The starting design is an 87-residue helical minibinder, and the modelling cannot say with any certainty where it sits on its target, a DUF190 domain-containing protein from Alphaproteobacteria.

Target sequence, possibly a single domain of the protein: MAISFFGHCALPPSEAALLLGEIRGMHPDWFSNVFRMTEAHVPSEPFGKDIARGFGIEAKSGFSLHVIDKSRLDEAMQALDELYRLFGIDKLVITREMDSIHPPPAD

Starting binder: SNMTVREQLEEFLRVLEENEGDDEELAYRLKDMLEDIQDDALDEPERTILFVESLVMAIYIVFAKGVPYIEAFAYFRRETRRFLASN

A model of the two together, with the target as the first chain:
């Protein structure tokens, strides 16, 4: 069973897509061998905005990230931290499954 | 998994259609099935990925908001039938 994370983003899909493209370009090995990440999309309906609102963000886009190589889980955690840095913590909430917020980096 | 994503959605629908119950045990079983399907759907076209994500989000809302299981399962049956018929 893969470990799944969901990005709930306060940016529209076109802006989110640029940032996702940046991290793919910086770390191509991550996104081919460690995990899979979807493209940015409108929030999954009917419930995606409601879920995001429950975690404190008004989502305009979403994406998913699925860890496929659990032996490289620390690189997956680095990717989540980098996503928070690229988007800004006011523009992104990442959840573990749909159960809890994956916390942004302290620094 | 040995099953294609389409075959897994067909099994998901079969479980829904053969179990007329509306209990929490069935809901957890469906949630586990959907999470497995979502993992396998990563290589599918975006429409399939988003459809499966919508079902995963719906089952989580059922648990978080207390939507009656009978209404939720009817939604899952209807939407899964529609998706399989059109894809």
């Amino acid at each position: 069973m893969a470990i799944s994370f969901f990005g709930h983003c306060a940016l529209p899909p076109s802006e989110a897509a640029l940032l996702l493209g940046e991290i793919r370009g910086m770390h191509p090995d991550w996104f081919s061998n460690v995990f899979r990440m979807t493209e940015a999309h409108v929030p999954s309906e009917p419930f995606g905005k409601d879920i995001a609102r429950g975690f404190g963000i008004e989502a305009k886009s979403g994406f998913s990230l699925h860890v496929i190589d659990k032996s490289r889980l620390d690189e997956a955690m680095q990717a989540l931290d980098e996503l928070y840095r690229l988007f800004g913590i006011d523009k992104l909430v990442i959840t573990r499954e749909m159960d809890s917020i994956h916390p942004p980096p302290a620094d | 998994s040995n099953m294609t994503v389409r075959e897994q959605l067909e099994e998901f629908l079969r479980v829904l259609e053969e179990n007329e119950g509306d209990d929490e045990e069935l809901a957890y079983r469906l949630k586990d099935m959907l999470e497995d399907i979502q993992d396998d759907a990563l290589d599918e076209p975006e429409r399939t990925i988003l459809f499966v994500e919508s079902l995963v989000m719906a089952i989580y809302i059922v648990f978080a908001k207390g939507v009656p299981y009978i209404e939720a399962f009817a939604y899952f049956r209807r939407e899964t039938r529609r998706f399989l018929a059109s894809n």

Every structure and binding outcome here comes from computation rather than experiment. Each mutant is built on the best design so far, the incumbent, and judged against it. Substitutions are always in the binder.

Is D43G/M57F favourable or unfavourable for binding? It removes an acidic side chain from helix 2 and puts a ring on helix 3. Neither original residue has contacts that can be assigned.

Result: Unfavourable, by prediction, so the starting design stays. The mutant also lacks a reliable placement, which leaves no contacts to explain the drop and no way to divide the blame.

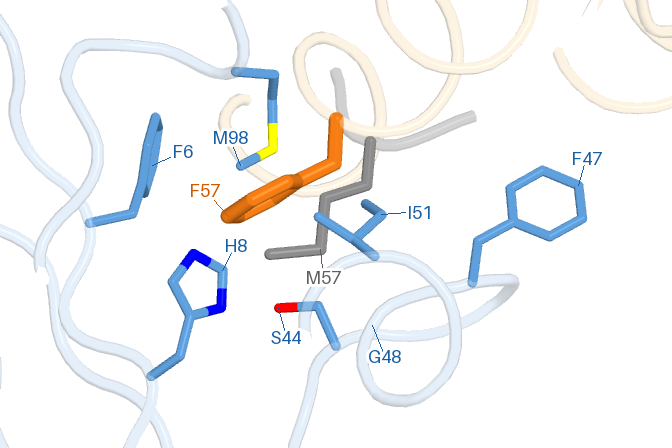
M57F, with the old side chain in gray, the new one in orange and target residues, including F6, I51 and M98, in blue. Throughout, dashed lines are the polar contacts of just the one model drawn; the discussion ignores those that don't recur across predictions.

How does I61S compare with the incumbent? A branched hydrophobic residue on helix 3, with no known target partner, becomes small and polar.

Result: It is predicted to outperform the starting design by a wide margin and becomes the incumbent. The binder now takes a definite position, with its S61 against target F47. A plausible inference is that isoleucine is too bulky to let the helix settle beside that ring.

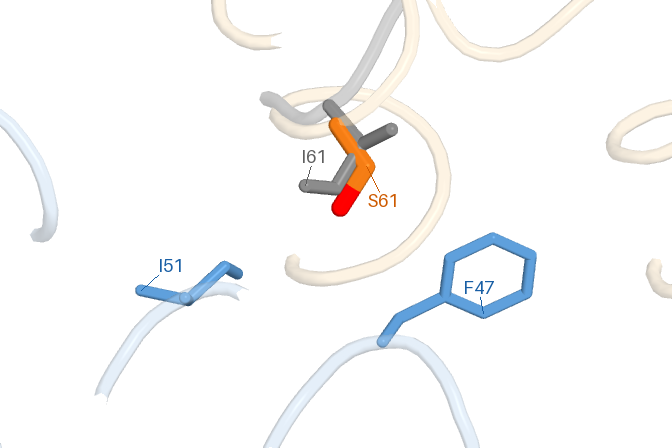
I61S with target F47 and I51.

True or false: would M57Y outperform the incumbent? Binder M57, on helix 3, rests against the hydrophobic target residues F6, I51 and M98.

Result: False; the two are predicted roughly to tie, and methionine stays. Tyrosine keeps those partners and adds target H8, S44 and G48, while binder D39 meets target A2. However, binder E53 loses its hydrogen bond to target H66, and binder V56 leaves target M98. The gains and losses may cancel.

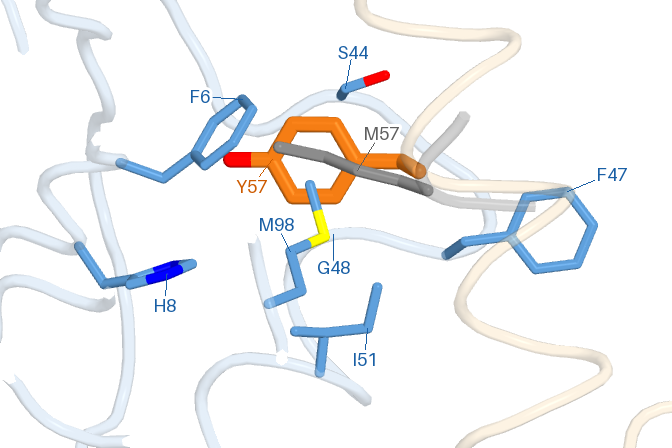
M57Y among target F6, H8, S44, G48, I51 and M98.

K65E would impair recognition of the target: is that true? Binder K65, on helix 3, only grazes target D50, I51 and G54.

Result: True; predicted recognition is badly impaired, and lysine stays. Glutamate grazes the same residues, but brings a negative charge near target D50, so repulsion is a likely cause. Binder E53 and V56 lose the same contacts as in the neutral M57Y mutant, making those losses a poor explanation alone.

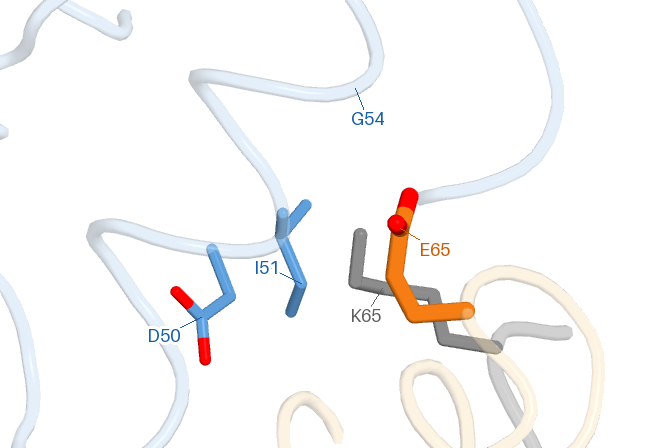
K65E beside target D50, I51 and G54.

Will E46D let the binder engage more strongly? Binder E46, on helix 3, lies against target T38 and E39 and hydrogen-bonds to the E39 backbone, despite their like charges.

Result: Yes, more strongly in the model, and E46D is carried forward. Aspartate keeps those interactions and adds a salt bridge to target R36. Binder I49 also reaches target T38, though binder V56 leaves target M98. The shorter side chain probably positions the same charge better for the arginine.

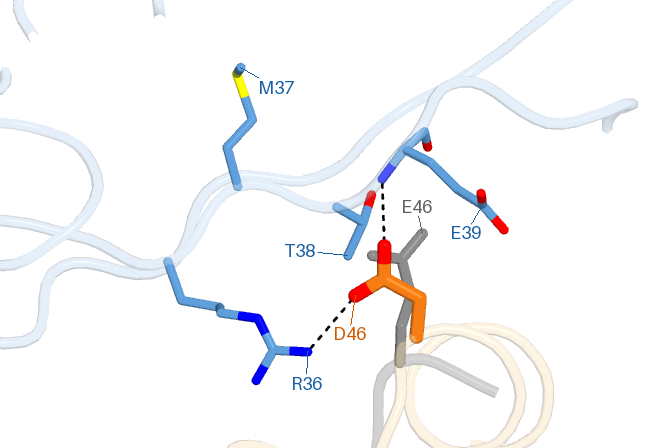
E46D with target R36, T38 and E39.

Should we prioritize E53G when choosing binders to make? Binder E53, on helix 3, leans on target F6 and hydrogen-bonds to target S64 and H66.

Result: No; predicted binding falls, and glutamate stays. Glycine makes no lasting contact with the target, and a new contact between binder I49 and target H66 does not compensate. Losing the side chain probably leaves these target strands uncovered, and glycine may also loosen the helix.

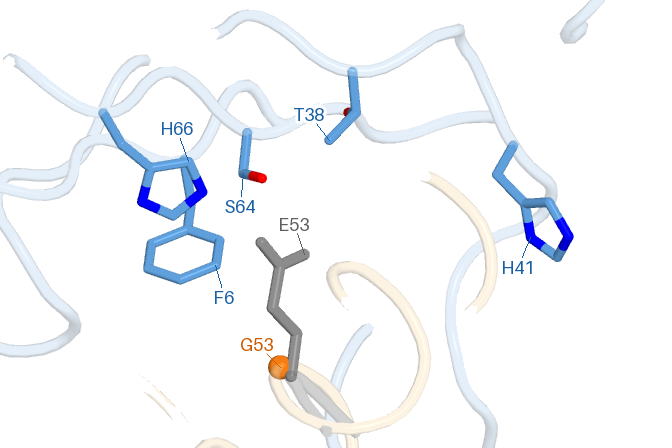
E53G facing target F6, S64 and H66.

Is D39V/I49S favourable or unfavourable? Binder D39, on helix 2, touches target M1 and hydrogen-bonds to the backbone of target A2. Binder I49, on helix 3, sits against target R36 and T38.

Result: Strongly unfavourable in the prediction, so neither is kept. Valine only brushes target A2, and serine has no stable partner. Binder E44 and D46 lose their bonds to target R36, which pairs with binder D43 instead. Binder D46 also leaves target T38, and binder E35 nears the like charge of target E97. Disruption around the arginine may explain the fall, but neither substitution is isolated.

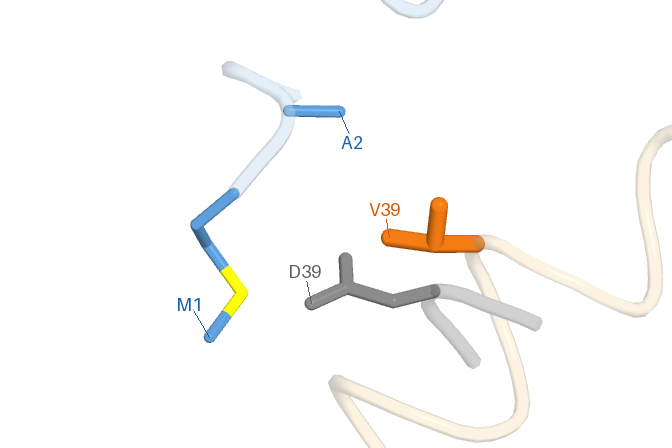
D39V beside target M1 and A2.

How does Q38R/Y60F measure up to the incumbent? Binder Q38, on helix 2, skims target F6 and H66. Binder Y60, on helix 3, contacts target I51 and M98 and hydrogen-bonds to the M98 backbone.

Result: It is expected to outperform the incumbent, and both substitutions are kept. Arginine forms a salt bridge with target E97, while phenylalanine retains the hydrophobic contacts without the hydrogen bond. Binder D39 also loses its bond to target A2. The new charge pair may outweigh these losses, although the credit belongs to the substitutions jointly.

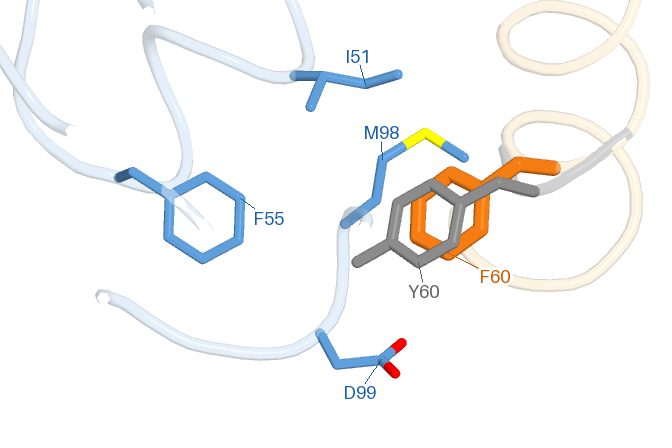
Y60F with target I51, F55, M98 and D99.

True or false: would A58L/K65Q bind better than the incumbent? On helix 3, binder A58 sits against target F47, and binder K65 lightly touches target D50 and I51.

Result: False; it is predicted to underperform severely and is dropped. Leucine still meets target F47, and glutamine hydrogen-bonds to the backbone of target I51. Despite some gains elsewhere, binder D46 and I49 leave target T38, and binder F60 leaves target I51. The helix may be displaced by the larger leucine, but this pair cannot establish that.

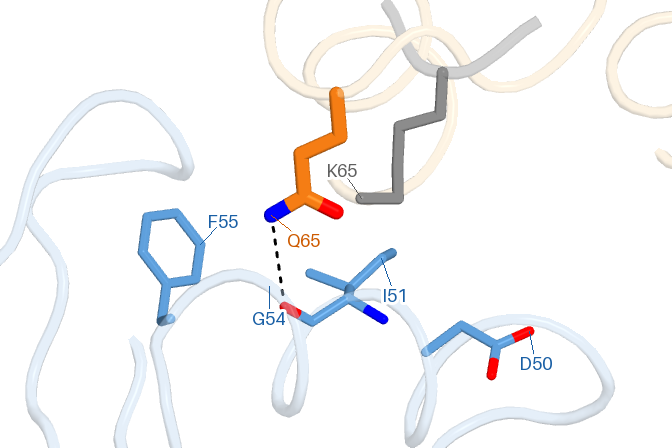
K65Q near target D50, I51, G54 and F55.

L50Q/V56I would impair recognition: is that so? On helix 3, binder L50 lies against target T38 and H41, while binder V56 scarcely reaches target M98.

Result: Not so; modelled recognition holds steady, and the incumbent stays. Glutamine keeps target H41 and trades the T38 contact for a hydrogen bond to the backbone of target E39, perhaps an even exchange. Isoleucine remains as peripheral as the valine it replaces.

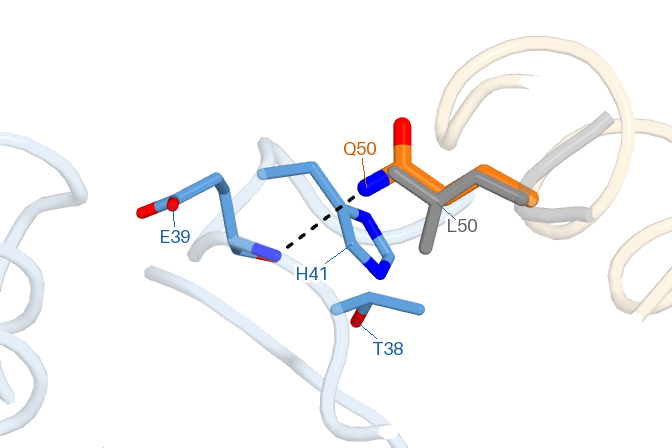
L50Q with target T38, E39 and H41.

Will L50E make the binder engage more strongly? This time the leucine touching target T38 and H41 becomes an acid.

Result: No, about as strongly by computation, so leucine stays. Glutamate holds on to target H41 but loses T38. The position appears to tolerate polarity and even charge, possibly because the end of the side chain can remain in water.

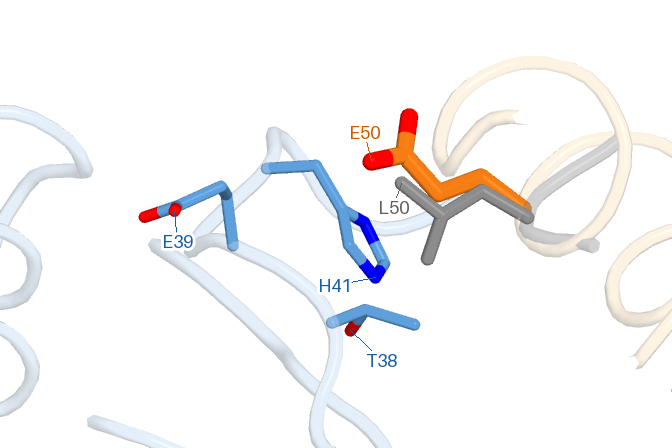
L50E with target T38, E39 and H41.

Should A58F be a priority to make? It replaces the methyl group touching target F47 with a large aromatic side chain.

Result: No; predicted binding falls sharply, and alanine stays. The new ring contacts target P46 and F47, but binder Y75, on helix 4, shifts from F47 to target E45 and P46. Binder I49 loses target T38, and binder F60 loses target I51. The added bulk seems to act as a wedge, gaining contact locally while disturbing the rest of the interface.

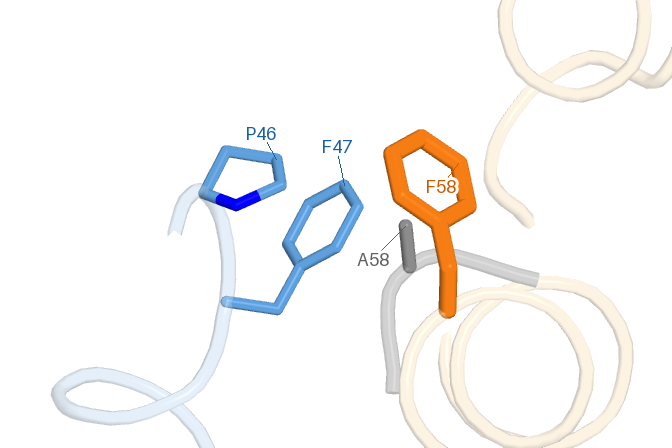
A58F beside target P46 and F47.

Is L42E favourable or unfavourable for binding? Binder L42, on helix 2, rests on target H66 and makes a backbone hydrogen bond to target R36.

Result: Very unfavourable, the model predicts, and leucine stays. The binder no longer has a dependable position, so no new contacts can be read. Glutamate could in principle make the same backbone bond, which suggests that the trouble is a charge placed where hydrophobic packing is needed.

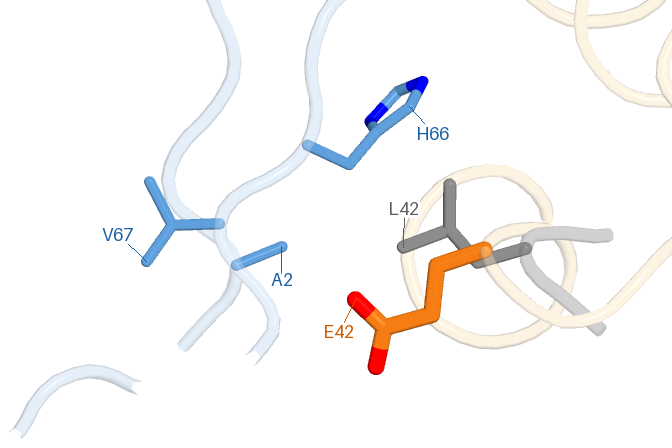
L42E with target A2, H66 and V67.

How does L50I fare against the incumbent? The leucine contacting target T38 and H41 becomes its isomer, branched closer to the backbone.

Result: It is predicted to outperform the incumbent and takes its place. Isoleucine keeps both partners and adds target E39. Since the glutamine and glutamate mutants roughly tie with leucine, the gain probably reflects a better-fitting shape more than hydrophobicity alone.

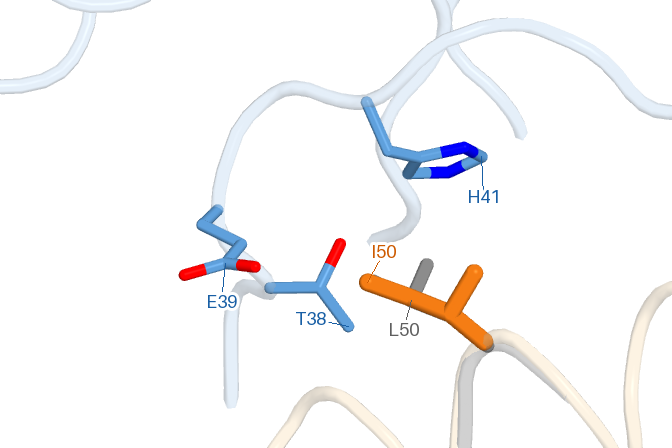
L50I with target T38, E39 and H41.

True or false: would D43N beat the incumbent? Binder D43, on helix 2, makes only glancing contact with target R36, and the substitution removes its charge.

Result: False; the prediction is close to a tie, and aspartate stays. Asparagine makes the same faint contact. Target R36 already pairs with binder D46, which may be why this neighbouring charge matters little.

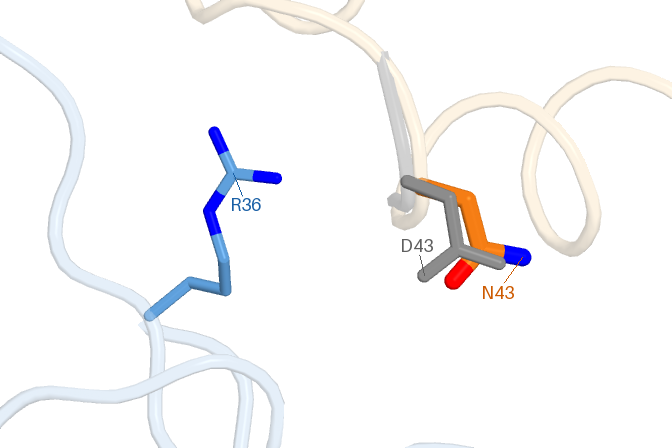
D43N near target R36.

A58L on its own would impair recognition: true? The alanine against target F47 becomes leucine, with binder K65 left unchanged.

Result: True; modelled recognition suffers greatly, and alanine stays. Leucine touches target F47, but binder Y75 again moves from that ring to target E45 and P46, and binder I50 loses target E39. Every mutant that enlarges binder position 58 fares far worse, which points to a lack of room. A58L could therefore account for the earlier A58L/K65Q outcome, while the effect of K65Q alone remains unknown.

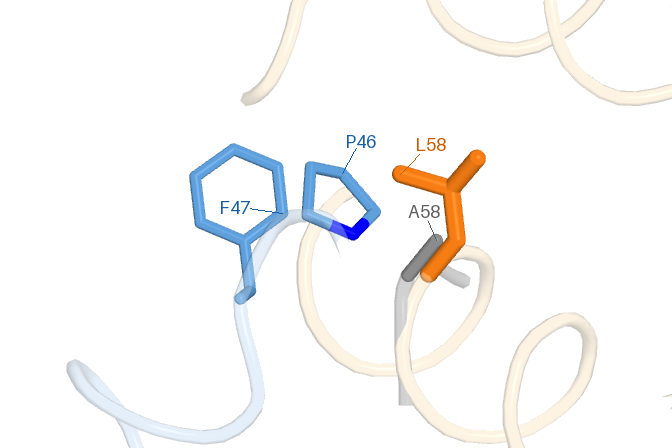
A58L beside target P46 and F47.

Will S54A strengthen engagement? Binder S54, on helix 3, just brushes target S44.

Result: No; expected binding is about as strong as before, and serine stays. Alanine brushes the same residue, so the hydroxyl apparently contributes little to the interface.

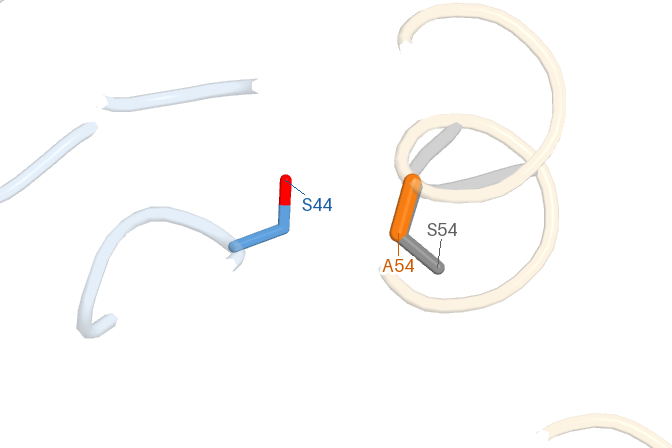
S54A near target S44.

Should we prioritize E53A/F60K? Binder E53 contacts target F6 and hydrogen-bonds to target S64 and H66, while binder F60 covers target I51 and M98.

Result: No; computed binding falls, and neither is kept. Alanine still touches target F6 but cannot make the hydrogen bonds, and lysine keeps target M98 but loses I51. New contacts from binder D39, L42 and I49 do not make up the difference. Both substitutions plausibly thin the interface, and their shares cannot be separated.

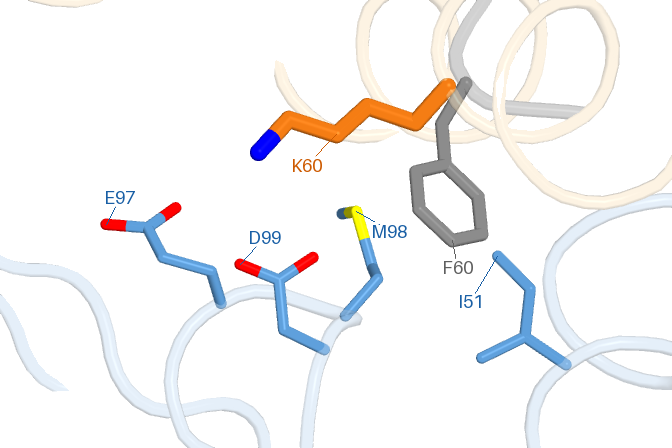
F60K with target I51, E97, M98 and D99.

Is E53F favourable or unfavourable? A ring replaces the glutamate that touches target F6 and bonds to target S64 and H66.

Result: Neither; it looks neutral in the prediction, and glutamate stays. Phenylalanine lies against target F6 and H66, while binder R38 gains a hydrogen bond to target S4 and binder I49 meets target H66. These contacts seem to make up for the lost hydrogen bonds, as the contacts in the glycine mutant do not.

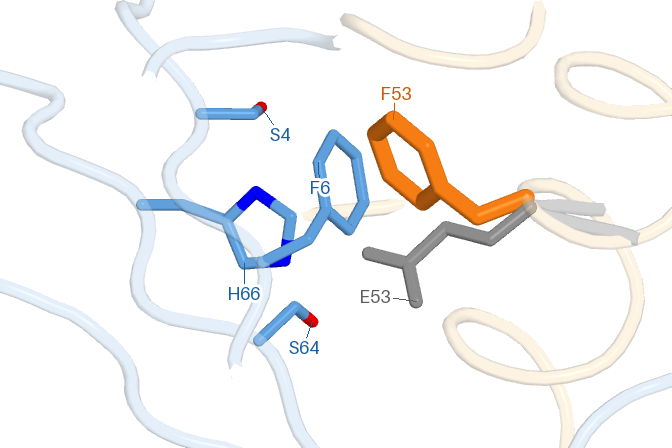
E53F facing target S4, F6, S64 and H66.

The best design overall carries Q38R/E46D/L50I/Y60F/I61S. It is predicted to bind far better than the starting design, with a confidently modelled interface.

Final binder: SNMTVREQLEEFLRVLEENEGDDEELAYRLKDMLEDIRDDALDEPDRTIIFVESLVMAIFSVFAKGVPYIEAFAYFRRETRRFLASN

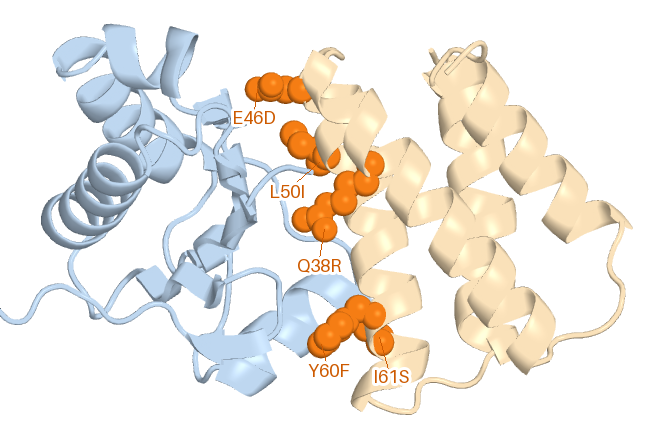
The final complex, with the target in pale blue, the binder in pale orange and side chains that differ from the start as orange spheres.

What, then, does this target want from a binder? The predictions favour an interface carried mainly by helix 3, with small side chains, binder A58 and S61, facing target F47, and binder V67 and Y75 also gathered around that ring. Larger hydrophobic residues suit the neighbouring patch: binder M57 and F60 cover target I51 and M98, and M57, for which tyrosine serves about equally, also reaches target F6. Binder position 53 appears to need a side chain that reaches both target F6 and H66, whether glutamate or phenylalanine.

Around target R36 to H41, the predictions favour a short acid at binder position 46 and isoleucine at 50, alongside the packing of binder I49 and backbone hydrogen bonds from binder L42 and E44. On helix 2 they favour keeping L42 against target H66, and R38, tested only together with F60, opposite target E97. Binder positions 43, 54 and 56 look tolerant of conservative changes.

The predictions argue against bulk at binder positions 58 and 61, glutamate at 42 or 65, glycine at 53, and the pairs D39V/I49S and E53A/F60K. They favour added contact where it leaves the rest of the interface largely seated.